# Replacements in a minibinder against a chalcone isomerase domain-containing protein

The target is a chalcone isomerase domain-containing protein from Enterobacterales.

Target sequence: MKKWLLLLLLCSPLTQAADWLRWQTVGQATLTWGPFTVYDSQLLTPGGRWQAQQWPLALVITYRRDISRQDLLDATLEQWQAQKTGTPDQRQQWLKTLATVWPDVSPGDRLAFQGDAGGGQFYWQDAGTQAAIRPVGPRFDTAFRDAFLNIWLSPQSTYPDIRRELTGGE

Starting binder sequence: MAEMFELIENSEGIQNESTIQYVIKGFRKFLEMKFSDEELDELEAYLREVKNERIRDILLRDLEEKKAAKRAAQ

Predicted starting complex, target first:
């Protein structure tokens, strides 16, 4: 791929500031693994309340340790398998797409997903820059939106305390 | 991961073999991730406080193998 094609993509109007930056916090939670703080998370909606299948919303993850892209993908697959989310073929297609979207993360980096009635969009901010958080990757459909958000927001989440803290007790 | 670490932290008195194997398998999967030397030292300090002697000794041995493999790759 030629270098100036990448520059044209950077000039796209679709790289505008994320609307969710002005939304209200529904709740927030922290994931730990043993001695490690892995990430902080925050659920946002325009009104500061959450109900299942009510849109829009944003899940914002702020990482607190280095995690490789492959480890992020492996952890996601593990959660989908634990919740029996999707078919094996759907999971593999979703992981293939995510491998083109997700970077390695470092402490302070943010990865956000805005869900709406028609699907969703990832946003990314590298903590080492002064750049605003920006959209990354393609727009995803409703099947992926649900599969991803349900890692935390489903009643079947393997993170029941995090779900409770993010949703305000729903 | 969260369940595995909860079992490790509350391991005193656990003798059930299937529970012990569940913890060991989960920890070995966790160790497939990338870690800095500082993170591996922190994990070692955490494991040394585990009250279940068998779980502690097995997990510390696995951790030492991870540290040794990392040193050999540098």
């Amino acid at each position: 791929m030629k270098k100036w094609l990448l520059l044209l993509l950077l000039c796209s109007p679709l790289t505008q500031a994320a609307d969710w930056l002005r939304w209200q916090t529904v709740g927030q939670a922290t994931l730990t693994w043993g001695p490690f703080t892995v990430y902080d998370s925050q659920l946002l909606t325009p009104g500061g309340r959450w109900q299942a299948q009510q849109w829009p919303l944003a899940l914002v993850i702020t990482y607190r340790r280095d995690i490789s892209r492959q480890d992020l993908l492996d952890a996601t697959l593990e959660q989908w398998q634990a919740q029996k989310t999707g078919t094996p073929d759907q999971r593999q297609q979703w992981l293939k797409t995510l491998a083109t979207v997700w970077p390695d993360v470092s402490p302070g980096d943010r990865l956000a997903f805005q869900g709406d009635a028609g699907g969703g969009q990832f946003y990314w901010q590298d903590a080492g820059t002064q750049a605003a958080i920006r959209p990354v990757g393609p727009r995803f459909d409703t099947a992926f939106r649900d599969a991803f958000l349900n890692i935390w927001l489903s009643p079947q989440s393997t993170y029941p305390d995090i779900r409770r803290e993010l949703t305000g007790g729903e | 991961m969260a369940e595995m670490f909860e079992l490790i932290e509350n391991s005193e008195g656990i003798q059930n073999e299937s529970t012990i194997q569940y913890v060991i398998k989960g920890f070995r999967k966790f160790l497939e991730m990338k870690f800095s030397d500082e993170e591996l030292d922190e994990l070692e300090a955490y494991l040394r406080e585990v009250k279940n002697e068998r779980i502690r000794d097995i997990l510390l041995r696995d951790l030492e193998e991870k540290k040794a493999a990392k040193r050999a790759a540098q």

All structures and outcomes described here are computed predictions, plausible but not verified by measurement.

## K29E and E39Q

Binder K29, in helix 2, grazes target E78, while binder E39, in helix 3, lies against target F36 and forms a salt bridge with target R65. The K29E/E39Q mutant is expected to bind less tightly than the parent sequence, here the starting design, and is discarded. Q39 keeps the F36 contact but loses the salt bridge, and E29 makes no lasting contact. The lost charge pair or repulsion between E29 and target E78 could be responsible.

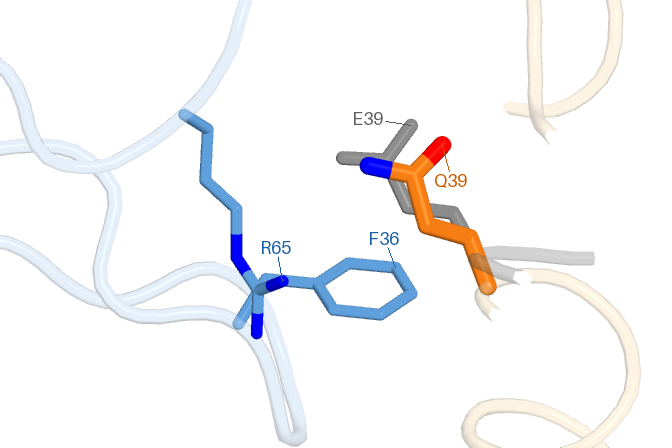
E39Q beside target F36 and R65, with the old side chain in gray, the new one in orange and target residues in blue. Throughout, dashed lines are the polar contacts of just the one model drawn; only those that persist from model to model count as bonds in the text.

## F5V and Y46L

Binder F5, in helix 1, rests on target W33 and G34, and binder Y46, in helix 3, covers target G34 and P35. The model suggests that F5V with Y46L leaves affinity far lower than before, so neither is kept. The mutant cannot be placed reliably on the target. Smaller aliphatic side chains probably cover the glycine-proline loop less well than broad rings do.

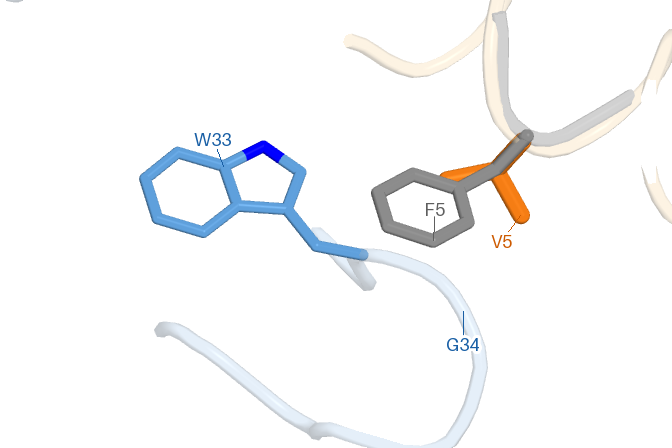
F5V near target W33 and G34, with the mutant superimposed on the parent pose.

## F5A and E42D

This mutant trims binder F5, which contacts target W33 and G34, and shortens binder E42, which meets target P35 and F36 from helix 3. The predicted effect is reduced target engagement, and the parent sequence stands. A5 reaches only W33, and D42 just brushes its two partners. Target W33 gains contacts with binder I8 and F27 and a backbone hydrogen bond with binder M1, but loses binder M33. This rearrangement apparently fails to compensate for the shorter side chains.

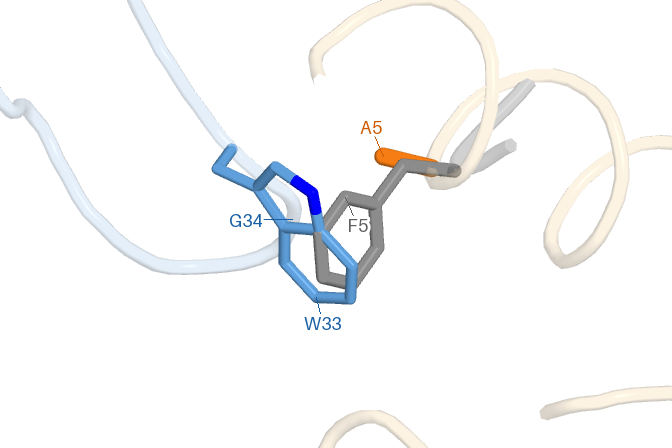
F5A with target W33 and G34.

## G26R and E32G

Binder G26 and E32 both lie in helix 2, without steady contact with the target. The G26R/E32G mutant is predicted to bind more tightly and becomes the parent sequence. R26 forms a salt bridge with target E78, while G32 stays out of contact. The charge pair may help, but so may replacing a flexible glycine at position 26 or removing the acid at position 32.

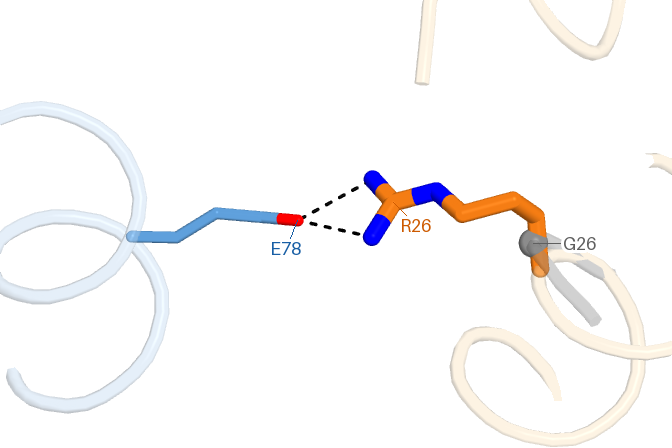
G26R with target E78.

## I14L and R26Q

Binder I14 is a loop residue that does not engage the target, whereas binder R26 pairs with target E78. The model suggests that I14L with R26Q leaves affinity about where it was, and the parent sequence is retained. L14 adds no contact, and Q26 only skims E78. Unless L14 compensates, the salt bridge at position 26 seems dispensable, so the preceding gain may have another source.

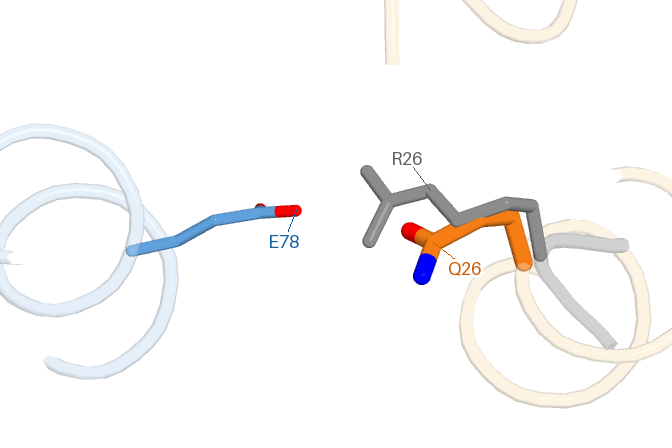
R26Q with target E78.

## E39W and E42V

In helix 3, binder E39 contacts target F36 and pairs with target R65, and binder E42 lies against target P35 and F36. The computed effect of E39W with E42V is a large drop in target engagement, and both are rejected. W39 touches F36 and R65 without a salt bridge, V42 keeps both partners, and binder L43 loses target P35. A bulky ring in place of the acid plausibly costs the charge pair and disturbs nearby packing, although valine may contribute.

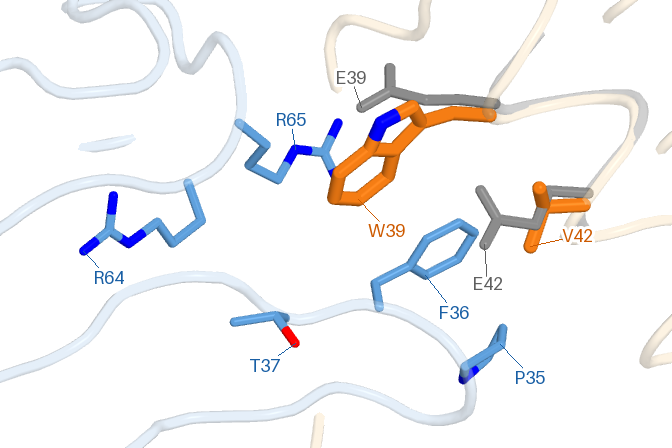
E39W and E42V among target P35, F36, T37, R64 and R65.

## G13Y and F35D

Both replacements fall in binder loops, where G13 has no stable target partner and F35 leans on target F36. The G13Y/F35D mutant is expected to bind far less tightly than the parent sequence and is set aside. Neither new residue holds a target contact, although binder K29 gains a salt bridge with target D74. The likeliest cost is the exchange of an aromatic contact for a carboxylate, which prefers water.

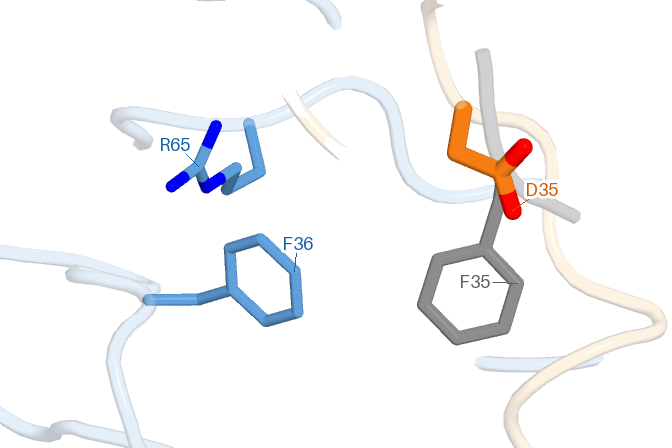
F35D with target F36 and R65.

## M1I and F35E

Binder M1, at the N-terminus, lies on target W33, and binder F35 meets target F36. The model suggests that M1I with F35E leaves affinity much lower, so the parent sequence is unchanged. No dependable bound arrangement emerges. An acid at position 35 again appears ill suited to the target's phenyl ring, though an effect of the branched I1 cannot be excluded.

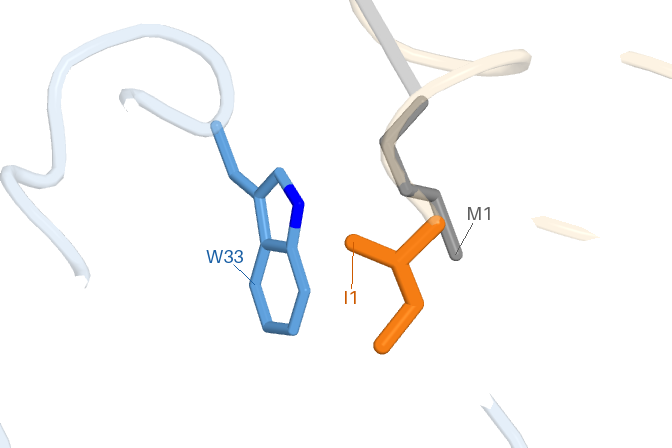
M1I with target W33.

## F35Y and E39M

Binder F35 and E39 both touch target F36, and E39 also pairs with target R65. Predicted target engagement falls sharply with F35Y and E39M, and neither is carried forward. The binding geometry is too uncertain to read contacts from. Methionine cannot form the salt bridge, and the tyrosine hydroxyl may be hard to accommodate, but the two effects cannot be separated.

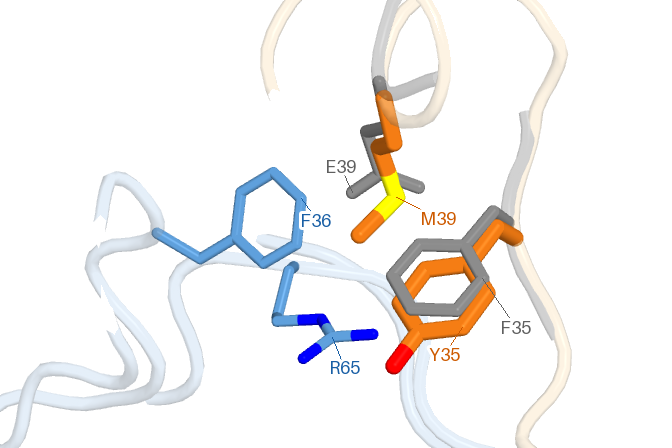
F35Y and E39M with target F36 and R65.

## E39S and Y46G

This mutant alters two residues of binder helix 3: E39, next to target F36 and R65, and Y46, over target G34 and P35. It is predicted to bind far more weakly than the parent sequence and is dropped. The model settles on no trustworthy placement. Serine lacks the charge and reach of glutamate, and glycine removes a ring while loosening the helix, so both plausibly contribute.

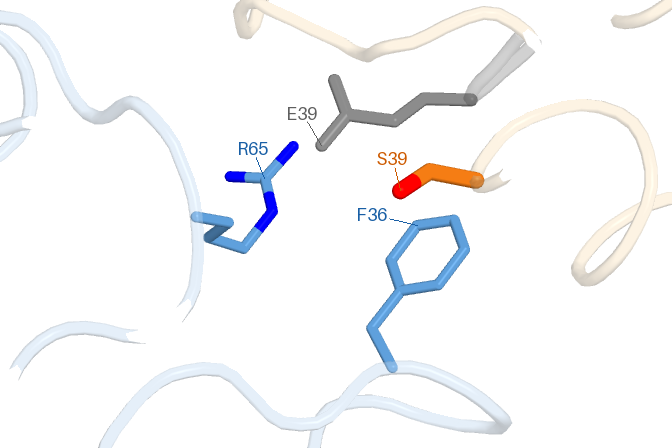
E39S with target F36 and R65.

## F30W and E39D

Binder F30, in helix 2, spans target W33 and F36, and binder E39 engages target F36 and R65. The model suggests that F30W with E39D leaves affinity far lower than before, and the mutant is not kept. Both new residues retain their partners, salt bridge included. Binder A2 gains a contact with target Y159, while binder K34 loses its backbone hydrogen bond to target R65. A larger ring or shorter acid may strain the fit, but the contacts hardly explain so large a loss.

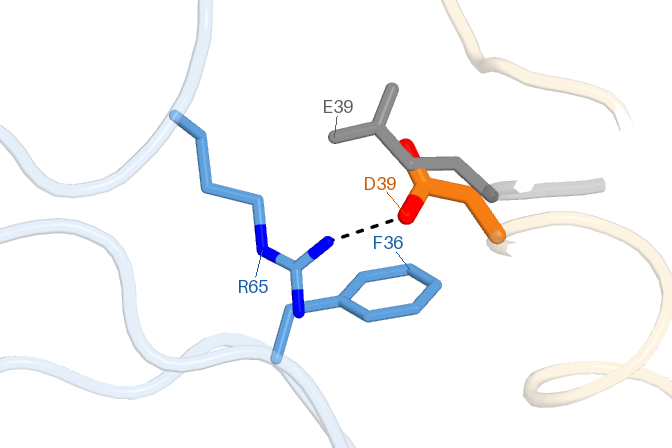
E39D with target F36 and R65.

## F5L and E39D

Here E39D, which shortens the binder's partner for target F36 and R65, accompanies F5L, which replaces the ring on target W33 and G34. The modelled effect is greatly reduced target engagement, so the parent sequence stays. The complex has no reliable geometry. E39D is a suspect because it is shared with the previous mutant, but leucine may also be a poor substitute for a flat ring.

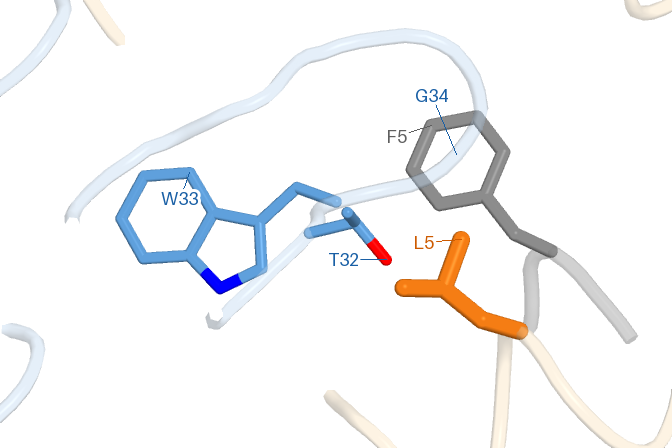
F5L with target T32, W33 and G34.

## G32R and E42I

Binder G32, in helix 2, has no persistent target contact, while binder E42 sits against target P35 and F36. The G32R/E42I mutant is expected to bind more tightly than the parent sequence, and both replacements are carried forward. I42 keeps the same partners, and R32 acquires none. Isoleucine may suit this nonpolar patch better than glutamate, and arginine may steady the helix. The result hints that tryptophan was the greater liability in E39W/E42V, though no mutant isolates it.

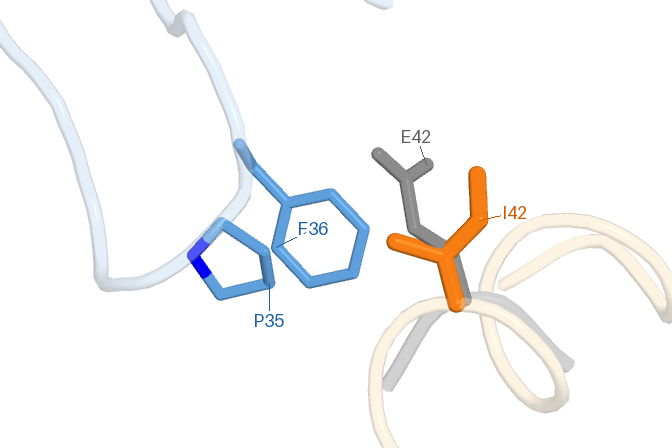
E42I with target P35 and F36.

## F35Q and L43R

Binder F35 contacts target F36, and binder L43, in helix 3, nestles against target P35 and F36. The model suggests that F35Q with L43R lowers affinity drastically, and the pair is discarded. The binder's position on the target becomes uncertain. Introducing an amide and a charge probably breaks up the hydrophobic cluster around target F36.

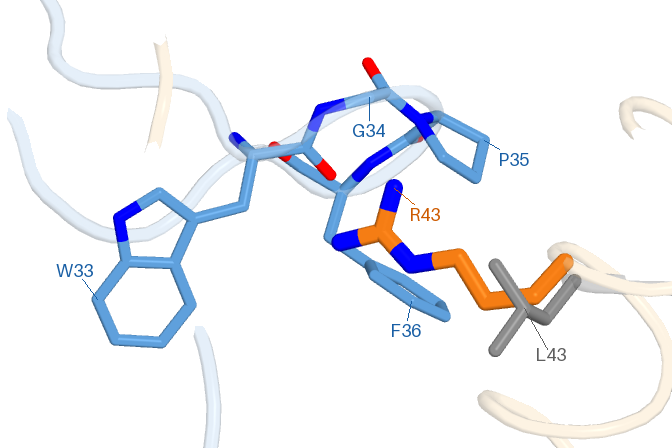
L43R near target W33, G34, P35 and F36, with the mutant overlaid on the parent pose.

## D57E and A68E

Binder D57 and A68 belong to helix 4, and neither holds a contact with the target. Predicted target engagement with D57E and A68E is comparable to that of the parent sequence, which is retained. Both glutamates also stay off the interface, which probably explains the neutral result.

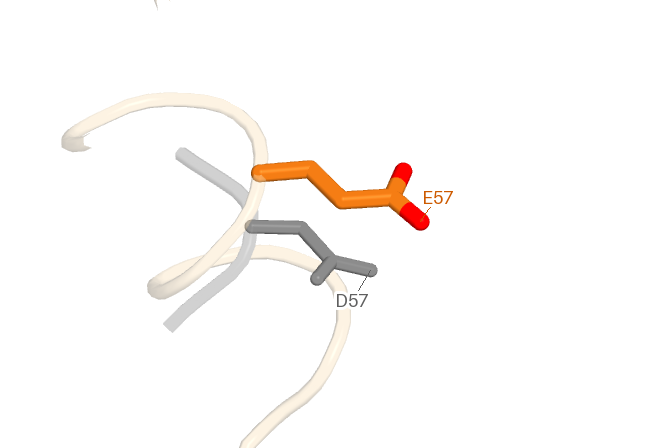
D57E, with no target residue near enough to be drawn.

## F30V and E39I

Binder F30 touches target W33 and F36, and binder E39 lies beside target F36 while pairing with target R65. The F30V/E39I mutant is predicted to bind much less tightly than the parent sequence and is rejected. No convincing bound structure is obtained. Losing a ring and an acid is the likely cause, and both new side chains are beta-branched, which helices tend to disfavor.

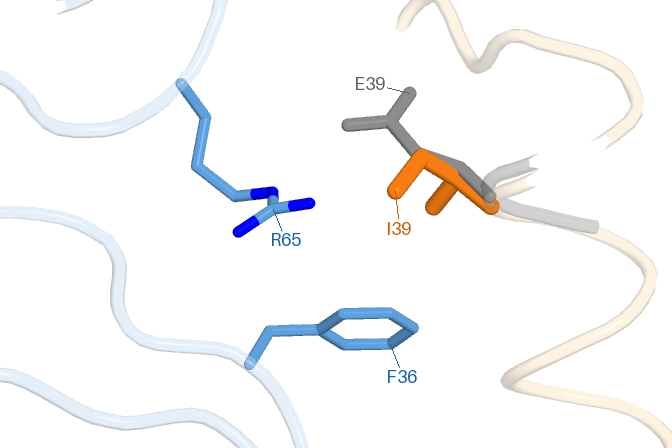
E39I with target F36 and R65.

## M33Q and E39D

Binder M33, in the loop after helix 2, contacts target W33 and D71, and binder E39 meets target F36 and R65. The model suggests that M33Q with E39D leaves affinity far below that of the parent sequence, so neither is adopted. Q33 merely grazes R65, while D39 keeps its packing and salt bridge. The binder also loses the K29 salt bridge to target E78, the F30 contact with target W33 and the K34 backbone hydrogen bond to target R65. That hydrogen bond also disappears in F30W/E39D, suggesting that aspartate shifts the local geometry, although losing methionine may matter too.

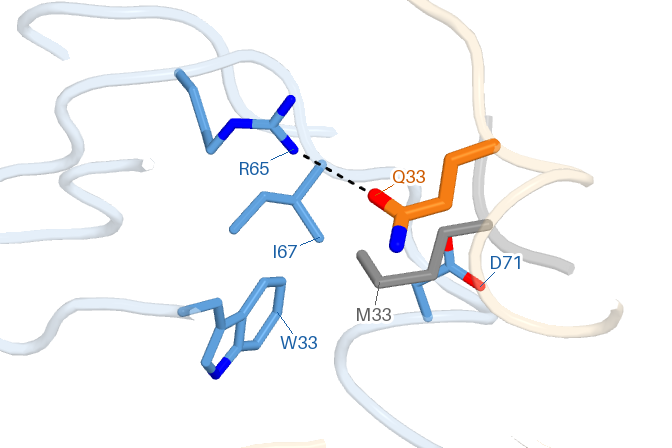
M33Q with target W33, R65, I67 and D71.

## M1F and E6K

Binder M1 rests on target W33, and binder E6, in helix 1, has no regular target partner. The predicted effect of M1F with E6K is improved target engagement, and both are kept. F1 still contacts W33, K6 stays clear of the target, and binder M33 loses its contact with target D71. A phenyl ring may fit the tryptophan better than methionine does, though the charge reversal could help indirectly.

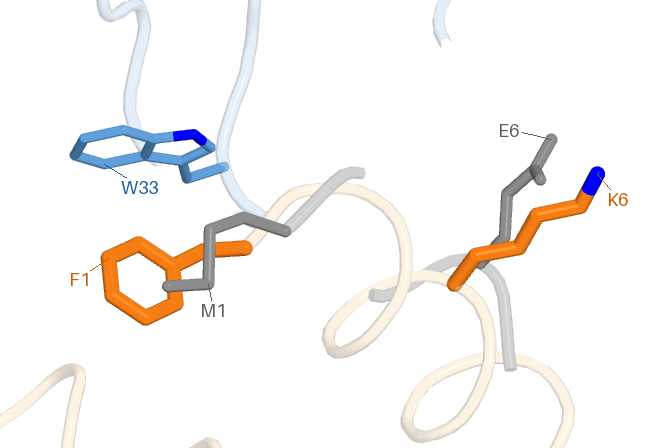
M1F and E6K with target W33.

## The final design and what the predictions favor

The best design carries M1F, E6K, G26R, E32R (by way of glycine) and E42I. It is predicted to bind far better than the starting design, and its interface is modelled with confidence.

Final binder sequence: FAEMFKLIENSEGIQNESTIQYVIKRFRKFLRMKFSDEELDILEAYLREVKNERIRDILLRDLEEKKAAKRAAQ

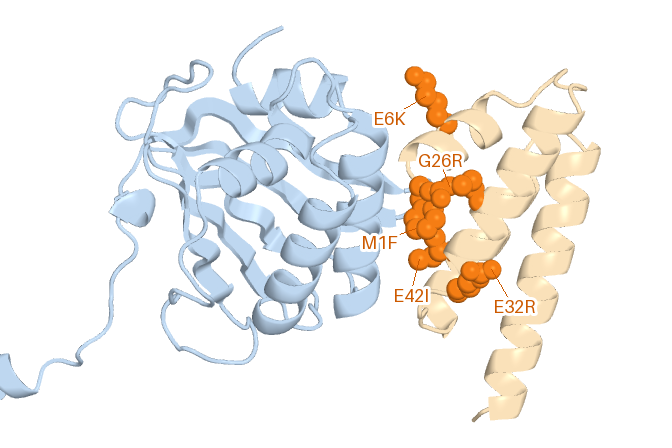
The final complex, with the target in pale blue, the binder in pale orange and side chains that differ from the start as orange spheres.

The predictions favor a hydrophobic, largely aromatic surface around target W33, G34, P35 and F36. Binder F1, F5, F30 and M33 cover target W33, binder F30 and F35 meet target F36, and binder F5 and Y46 lay rings over the intervening loop. Aliphatic residues at binder positions 42 and 43, here isoleucine and leucine, suit target P35 and F36.

Among polar contacts, the predictions favor glutamate at binder position 39, paired with target R65, along with the backbone hydrogen bond between binder K34 and that arginine. Every mutant that replaces E39 fares worse, even with aspartate, although each carries a second replacement. Binder position 26, facing target E78, appears to accept arginine or glutamine, and the tested positions in helix 4 seem tolerant.

Because all replacements come in pairs, these preferences remain inferences. The predictions argue against shrinking the rings at binder positions 5, 30 and 46, against polar or charged residues at positions 33, 35 and 43, and against assuming that conservative replacements such as F30W, F35Y or E39D are harmless.